# Fitting a minibinder to a MaoC-like domain

This site on a MaoC-like domain-containing protein from the Terrabacteria group posed a mixed chemical problem. Its loops placed hydrophobic side chains beside positive charges and exposed backbone, so a binder had to cover nonpolar surface without leaving buried polar groups unpaired. All structures and outcomes described here were computed, and none was measured in the laboratory.

Target sequence: MLDKYFDELTIGDVFPGTRGRTVTEADLAMFSAVSGDWSPLHNDAAFAASGPFGTRVAHGLLLVSMMTGMAPISAQAVVALYGFEKVRFVKPVLLGDTITYTSKIAALEPKGDGRGLADVEFQICNQHNVVCVAGTIKLLLHKTPRS

Starting minibinder, 94 residues: SDWVVLLSYYDEDTGNFYVSLENEETGDFVVAVITAKGILWAAVEEGESDIAFFWDDAEKVSFSDLPPEVADIIDELLADLEENKGVPRSSFNN

A model of the two together, with the target as the first chain:
Amino acid sequence: MLDKYFDELTIGDVFPGTRGRTVTEADLAMFSAVSGDWSPLHNDAAFAASGPFGTRVAHGLLLVSMMTGMAPISAQAVVALYGFEKVRFVKPVLLGDTITYTSKIAALEPKGDGRGLADVEFQICNQHNVVCVAGTIKLLLHKTPRS
Amino acid sequence: SDWVVLLSYYDEDTGNFYVSLENEETGDFVVAVITAKGILWAAVEEGESDIAFFWDDAEKVSFSDLPPEVADIIDELLADLEENKGVPRSSFNN
């Protein structure tokens, strides 16, 4: 998990996937309410049943938010979620699917002032280990405090 | 071609065939699902987007509506699917 200070990381470090999280009707409804995205793809069972996916699908940003919530990100180490790079939604995640994620340190850039920028490549997979989302999350991290 | 296949996946539960492509030269990205009833697809052209959301805005098209290079790659992948998995090309009459 990403609970390390910047200077404790090495390019190529792999963080194993966490426990899965199932996408539920409650997740879709609550994210639609928070985001304002009431597309029938996420919220209308009858519409989605007649569509190409056979059921409702998760919002792309819901999946990214669930991934960042499943990661044990240390409040001591993480300064900020700095940004994203090349996030691609390559296959829909369906209502009832269980997602997991994996990640790897792809780049490390010292920033000075006791901080560094980590590029973390990630994949979100469904219960069949099919990649659904791939991209890079950029985290601004503290260096280990000096004594 | 400069197009690289990022995903080629047949979902037995739905009968859908999922394809994702990236052009290594331009950075263009394509996502498609080929179904018995048609093709749902979307593209980001002329460079990269940091985050791309395709499925809400995907366009329903027929096979003949796809860009020729993309259509050729998808046709080859469907032929491979039939040869390797026995899924008839006619399952995807578009």

In the starting model, binder loop residues 49–55 ran alongside target K86–F89 and hydrogen-bonded to that backbone. From the binder's sheet, L7, S20 and F29 rested on target V90, while Y18 met target F53, K91 and P92. Each mutant was compared with the parent sequence, meaning the best design up to that point.

## D50I/F53V

Predicted binding was reduced by D50I/F53V. Binder D50 had paired its backbone with target K86 and V87, and binder F53 had contacted target G60, L61 and F89. The mutant could not be placed reliably. Two β-branched residues may have distorted the loop, or valine may have been too short to replace the ring.

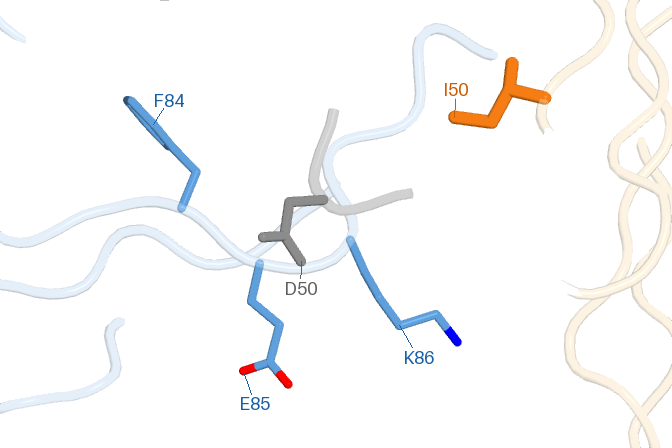
Binder D50I overlaid on the parent pose near target F84, E85 and K86, with the old side chain gray, the new one orange and target residues blue. Only one of the repeated predictions is pictured each time, with dashes for its possible hydrogen bonds; the text follows the consensus of the predictions, so the two can differ.

## Y9E/A52G

Y9E/A52G greatly improved predicted binding and became the parent sequence. Binder Y9 had lain against target K91 and V130. E9 kept only the V130 contact, and nearby binder D11 gained a salt bridge to K91, perhaps because removing the ring freed the lysine.

In the binder loop, G52 retained the backbone hydrogen bond to target V87 but lost alanine's contact with R88. Binder F54 settled against target G60 and L61, while binder F53 and W55 lost interactions with target F89. Neither mutation could be credited alone.

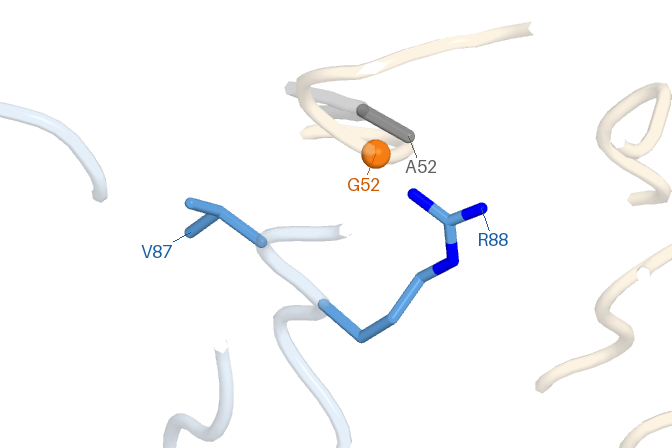
Binder A52G beside target V87 and R88.

## N23D/G52A

With N23D/G52A, predicted binding was sharply reduced. Binder strand position 23 had no stable target contact before or after, and A52 kept the backbone bond to target V87. Binder S49 lost its hydrogen bond to target R88, and binder F53 replaced F54 against target G60 and L61. The new aspartate may have acted through the binder's fold, but the contacts did not settle the cause.

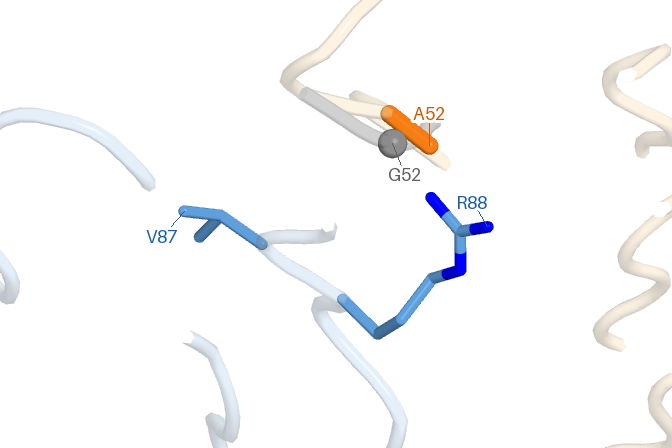
Binder G52A with target V87 and R88.

## Y18F/S49D

The Y18F/S49D mutant showed reduced predicted binding. On the binder's second strand, F18 kept tyrosine's contacts with target K91 and P92 and added target F53. In the loop, D49 only grazed target R88, where S49 had made a hydrogen bond through its backbone, and binder F54 left target G60 and L61. These loop losses may have outweighed the added packing.

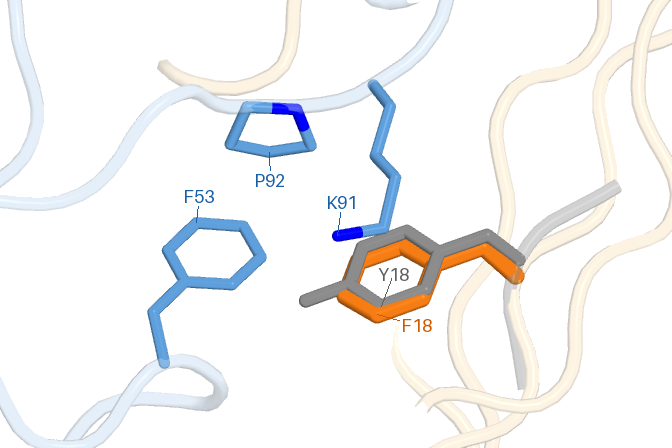
Binder Y18F among target F53, K91 and P92.

## G52A/S62D

G52A/S62D left predicted binding essentially unchanged, and the parent sequence was kept. Binder A52 only brushed target V87 and F89 in place of glycine's backbone bond, and loop position 62 made no lasting contact in either form. Binder F54 lost target G60, L61 and F89, while binder S20 gained a hydrogen bond to the target V90 backbone. Either gains offset losses, or the F54 contacts mattered little.

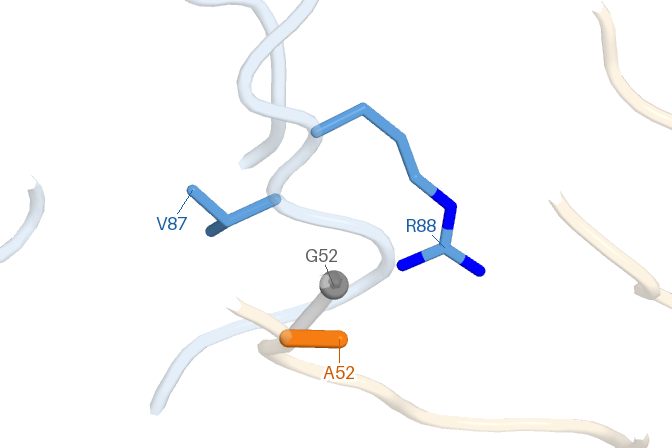
Binder G52A next to target V87 and R88.

## L7M/T35P

L7M/T35P reduced predicted binding. Binder M7 preserved leucine's contacts with target V90 and K91 and also reached V130, while position 35 stayed at the fringe of target P52. The salt bridge from binder D11 to target K91 disappeared. That loss could have contributed, as could placing proline, which lacks a backbone NH, in the third strand.

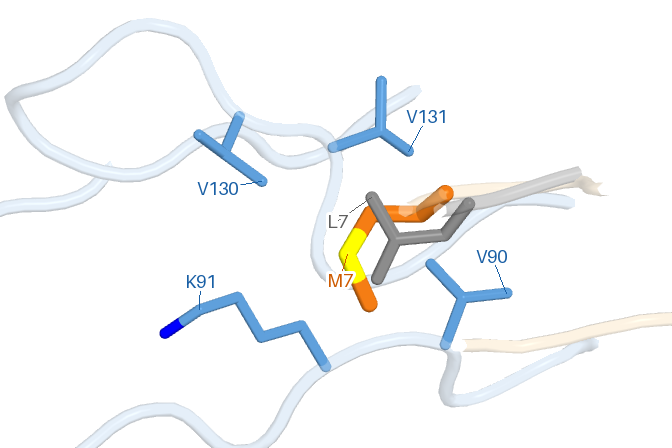
Binder L7M near target V90, K91, V130 and V131.

## D13S/F29Y

Predicted binding was reduced in the D13S/F29Y mutant. Binder loop residue D13 had lightly touched target H128, whereas serine made no steady contact. On the third strand, Y29 kept target R88 but lost V90, suggesting that the added hydroxyl shifted the ring. Binder S49 also lost its bond to R88, and a new hydrogen bond from binder D56 to target S39 evidently did not compensate.

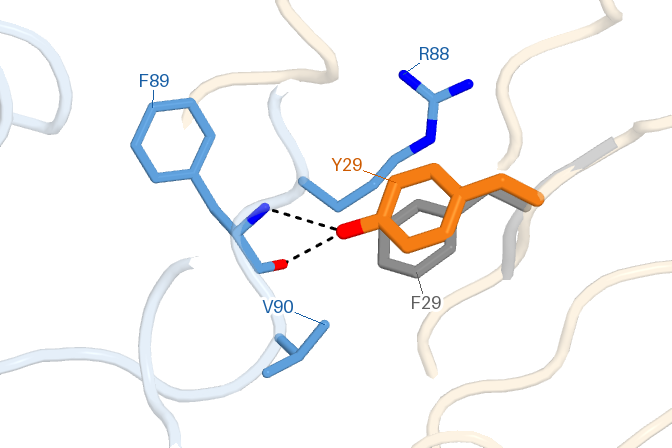
Binder F29Y beside target R88, F89 and V90.

## E22Q/D50W

E22Q/D50W greatly reduced predicted binding. In the parent sequence, binder strand residue E22 formed a salt bridge with target K86, and D50 paired with the backbone of K86 and V87. No dependable arrangement emerged for the mutant. Removing two negative charges near a lysine plausibly weakened attraction, and tryptophan may have crowded the loop.

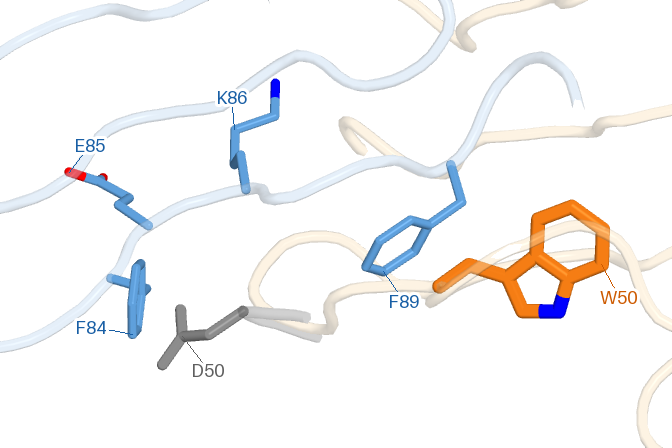
Binder D50W overlaid on the parent pose, with target F84, E85, K86 and F89.

## L7S/K85V

A large reduction in predicted binding followed L7S/K85V. Binder L7 had covered target V90 and K91, whereas K85, in the binder's helix, had no regular target partner. The mutant's position on the target was uncertain. Serine probably supplied too little nonpolar surface, although valine could also have destabilized the helix.

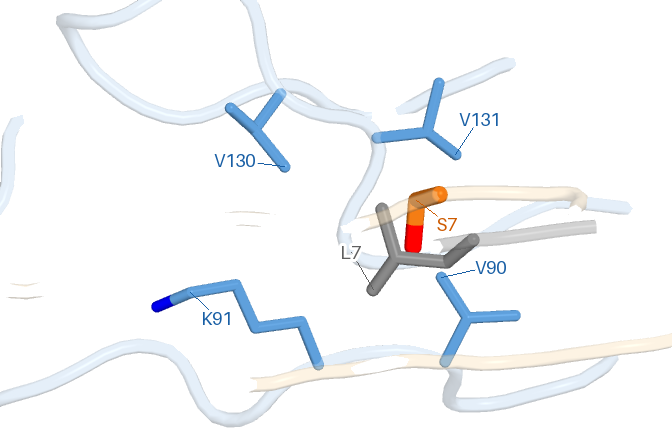
Binder L7S with target V90, K91, V130 and V131.

## Y18M/D50F

For Y18M/D50F, predicted binding was strongly reduced. The mutations removed the binder ring that lay on target K91 and P92 and put a bulky side chain where the loop paired with target K86 and V87. Without a trustworthy model of the complex, lost aromatic packing and a disturbed loop both remained possible causes.

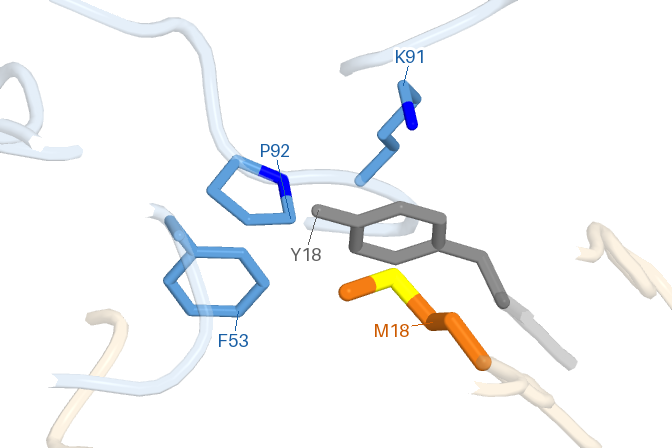
Binder Y18M near target F53, K91 and P92.

## F29M/D56G

F29M/D56G markedly reduced predicted binding. Binder F29 had rested on target R88 and V90, and binder D56 had sat near the like charge of target D37. The mutant had no well-defined placement. Any relief of repulsion was apparently outweighed, perhaps by the loss of the flat ring or by glycine loosening the loop.

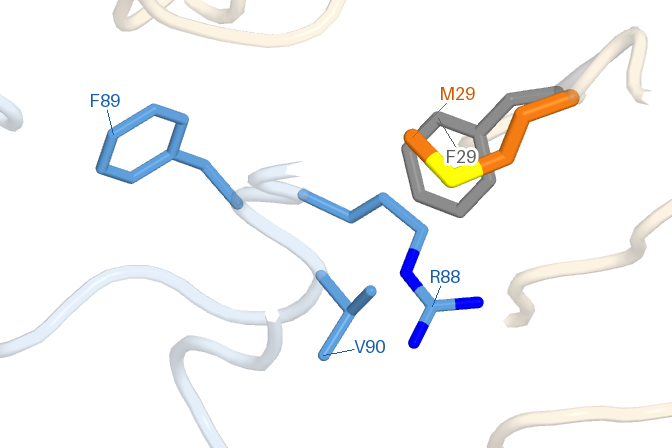
Binder F29M with target R88, F89 and V90.

## Y18R/D50R

Predicted binding was greatly reduced with Y18R/D50R. Binder Y18 had contacted target K91 and P92, and D50 had bonded to the backbone of target K86 and V87. The new contacts could not be assigned with confidence, but each arginine brought positive charge toward a target lysine, making repulsion a reasonable explanation.

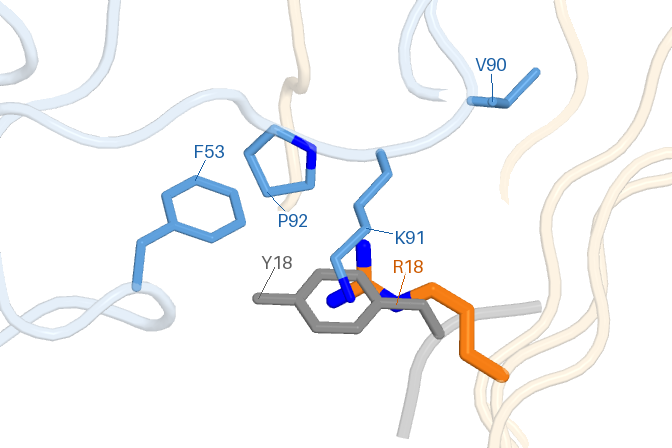
Binder Y18R among target F53, V90, K91 and P92.

## F29S/D56I

The F29S/D56I pair left predicted binding much reduced. Serine removed the binder ring covering target R88 and V90, isoleucine removed the charge near target D37, and no reliable complex resulted. The resemblance to F29M/D56G suggested a need for F29, but both mutants also lacked D56, so the two effects could not be separated.

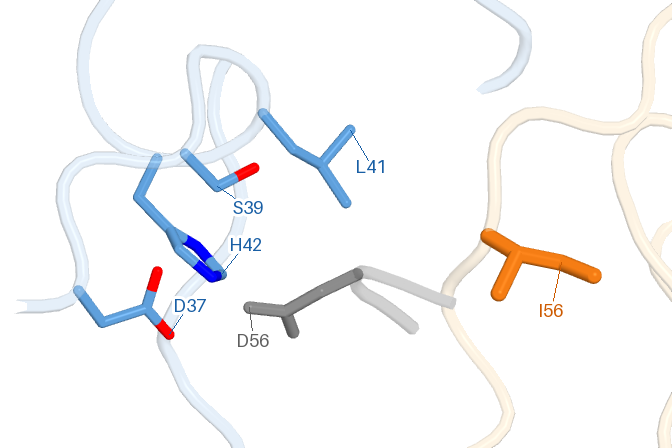
Binder D56I overlaid on the parent pose near target D37, S39, L41 and H42.

## L7S/G52F

L7S/G52F sharply reduced predicted binding. Binder S7 gave up leucine's contacts with target V90 and K91 for packing and a hydrogen bond at V131. F52 kept the backbone bond to target V87, added one to F89 and leaned on R88. Binder E9 replaced D11 in the salt bridge to target K91, and binder I51 lost target V87. As the second poor result involving L7S, this pointed toward a need for leucine's packing, without clearing F52.

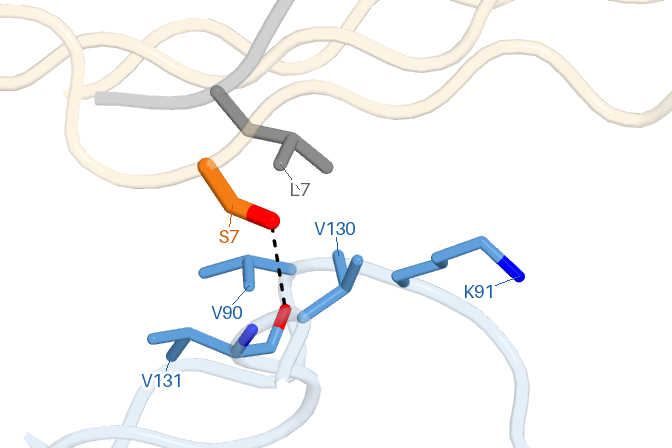
Binder L7S beside target V90, K91, V130 and V131.

## G52A/F54I

Predicted binding was greatly improved by G52A/F54I, and both mutations were carried forward. Binder A52 paired with the backbone of target F89 as well as V87 and contacted R88. Binder F54 had touched target G60, L61 and F89, whereas I54 had no persistent target contact. Elsewhere, binder D13 hydrogen-bonded to target H128, S20 bonded to the target V90 backbone, and Y18 regained target F53.

Since G52A had brought no improvement alongside N23D or S62D, replacing F54 may have let the alanine-containing loop seat more closely. F54I was never tested alone.

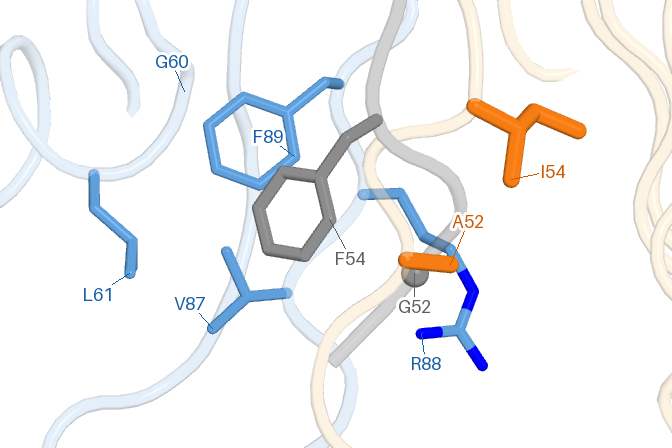
Binder G52A/F54I with target G60, L61, V87, R88 and F89.

## Y9E/F54I and what the target favored

The G52A/F54I mutant was the best design overall, with a confidently modelled interface and greatly improved predicted binding over the start. Because position 52 had returned to alanine, its net mutations were Y9E/F54I.

Final sequence: SDWVVLLSEYDEDTGNFYVSLENEETGDFVVAVITAKGILWAAVEEGESDIAFIWDDAEKVSFSDLPPEVADIIDELLADLEENKGVPRSSFNN

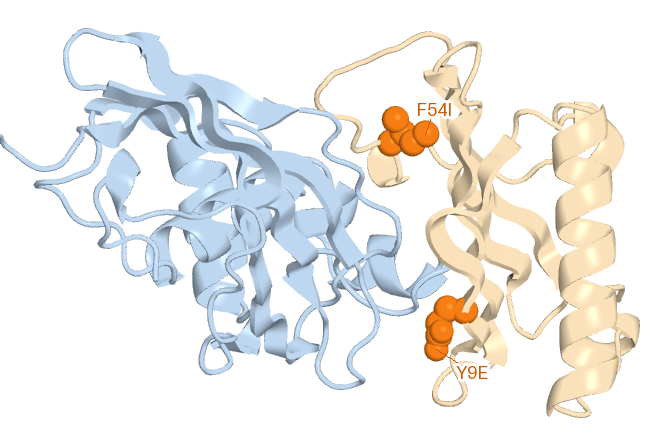
The whole final complex, with the target pale blue, the binder pale orange and the Y9E/F54I side chains as orange spheres.

The predictions favored a binder loop that paired with the backbone of target K86, V87 and F89, through D50, a small residue at 52, and W55. Hydrophobic side chains flanked this pairing: binder I51 met target F84, V87 and F89, binder F53 met H42, G60 and F89, and binder W55 covered target F53 and V90–P92. Position 54 needed no direct contact, and isoleucine there worked well with A52.

On the binder's sheet, the models favored leucine at 7 and aromatic rings at 18 and 29, set against target V90, P92 and the long side chains of R88 and K91. Acidic residues complemented the charges, with binder D11 bridging to target K91 and E22 to K86 and R88, while E9 lay against target V130.

The changes to avoid, each seen only alongside a second mutation, were bulky or positive replacements for binder D50, serine at 7, proline at 35, and loss of the rings at 18, 29 or 53. Overall, the predictions favored intact backbone pairing, with nonpolar packing around it and acidic side chains facing the target's basic residues.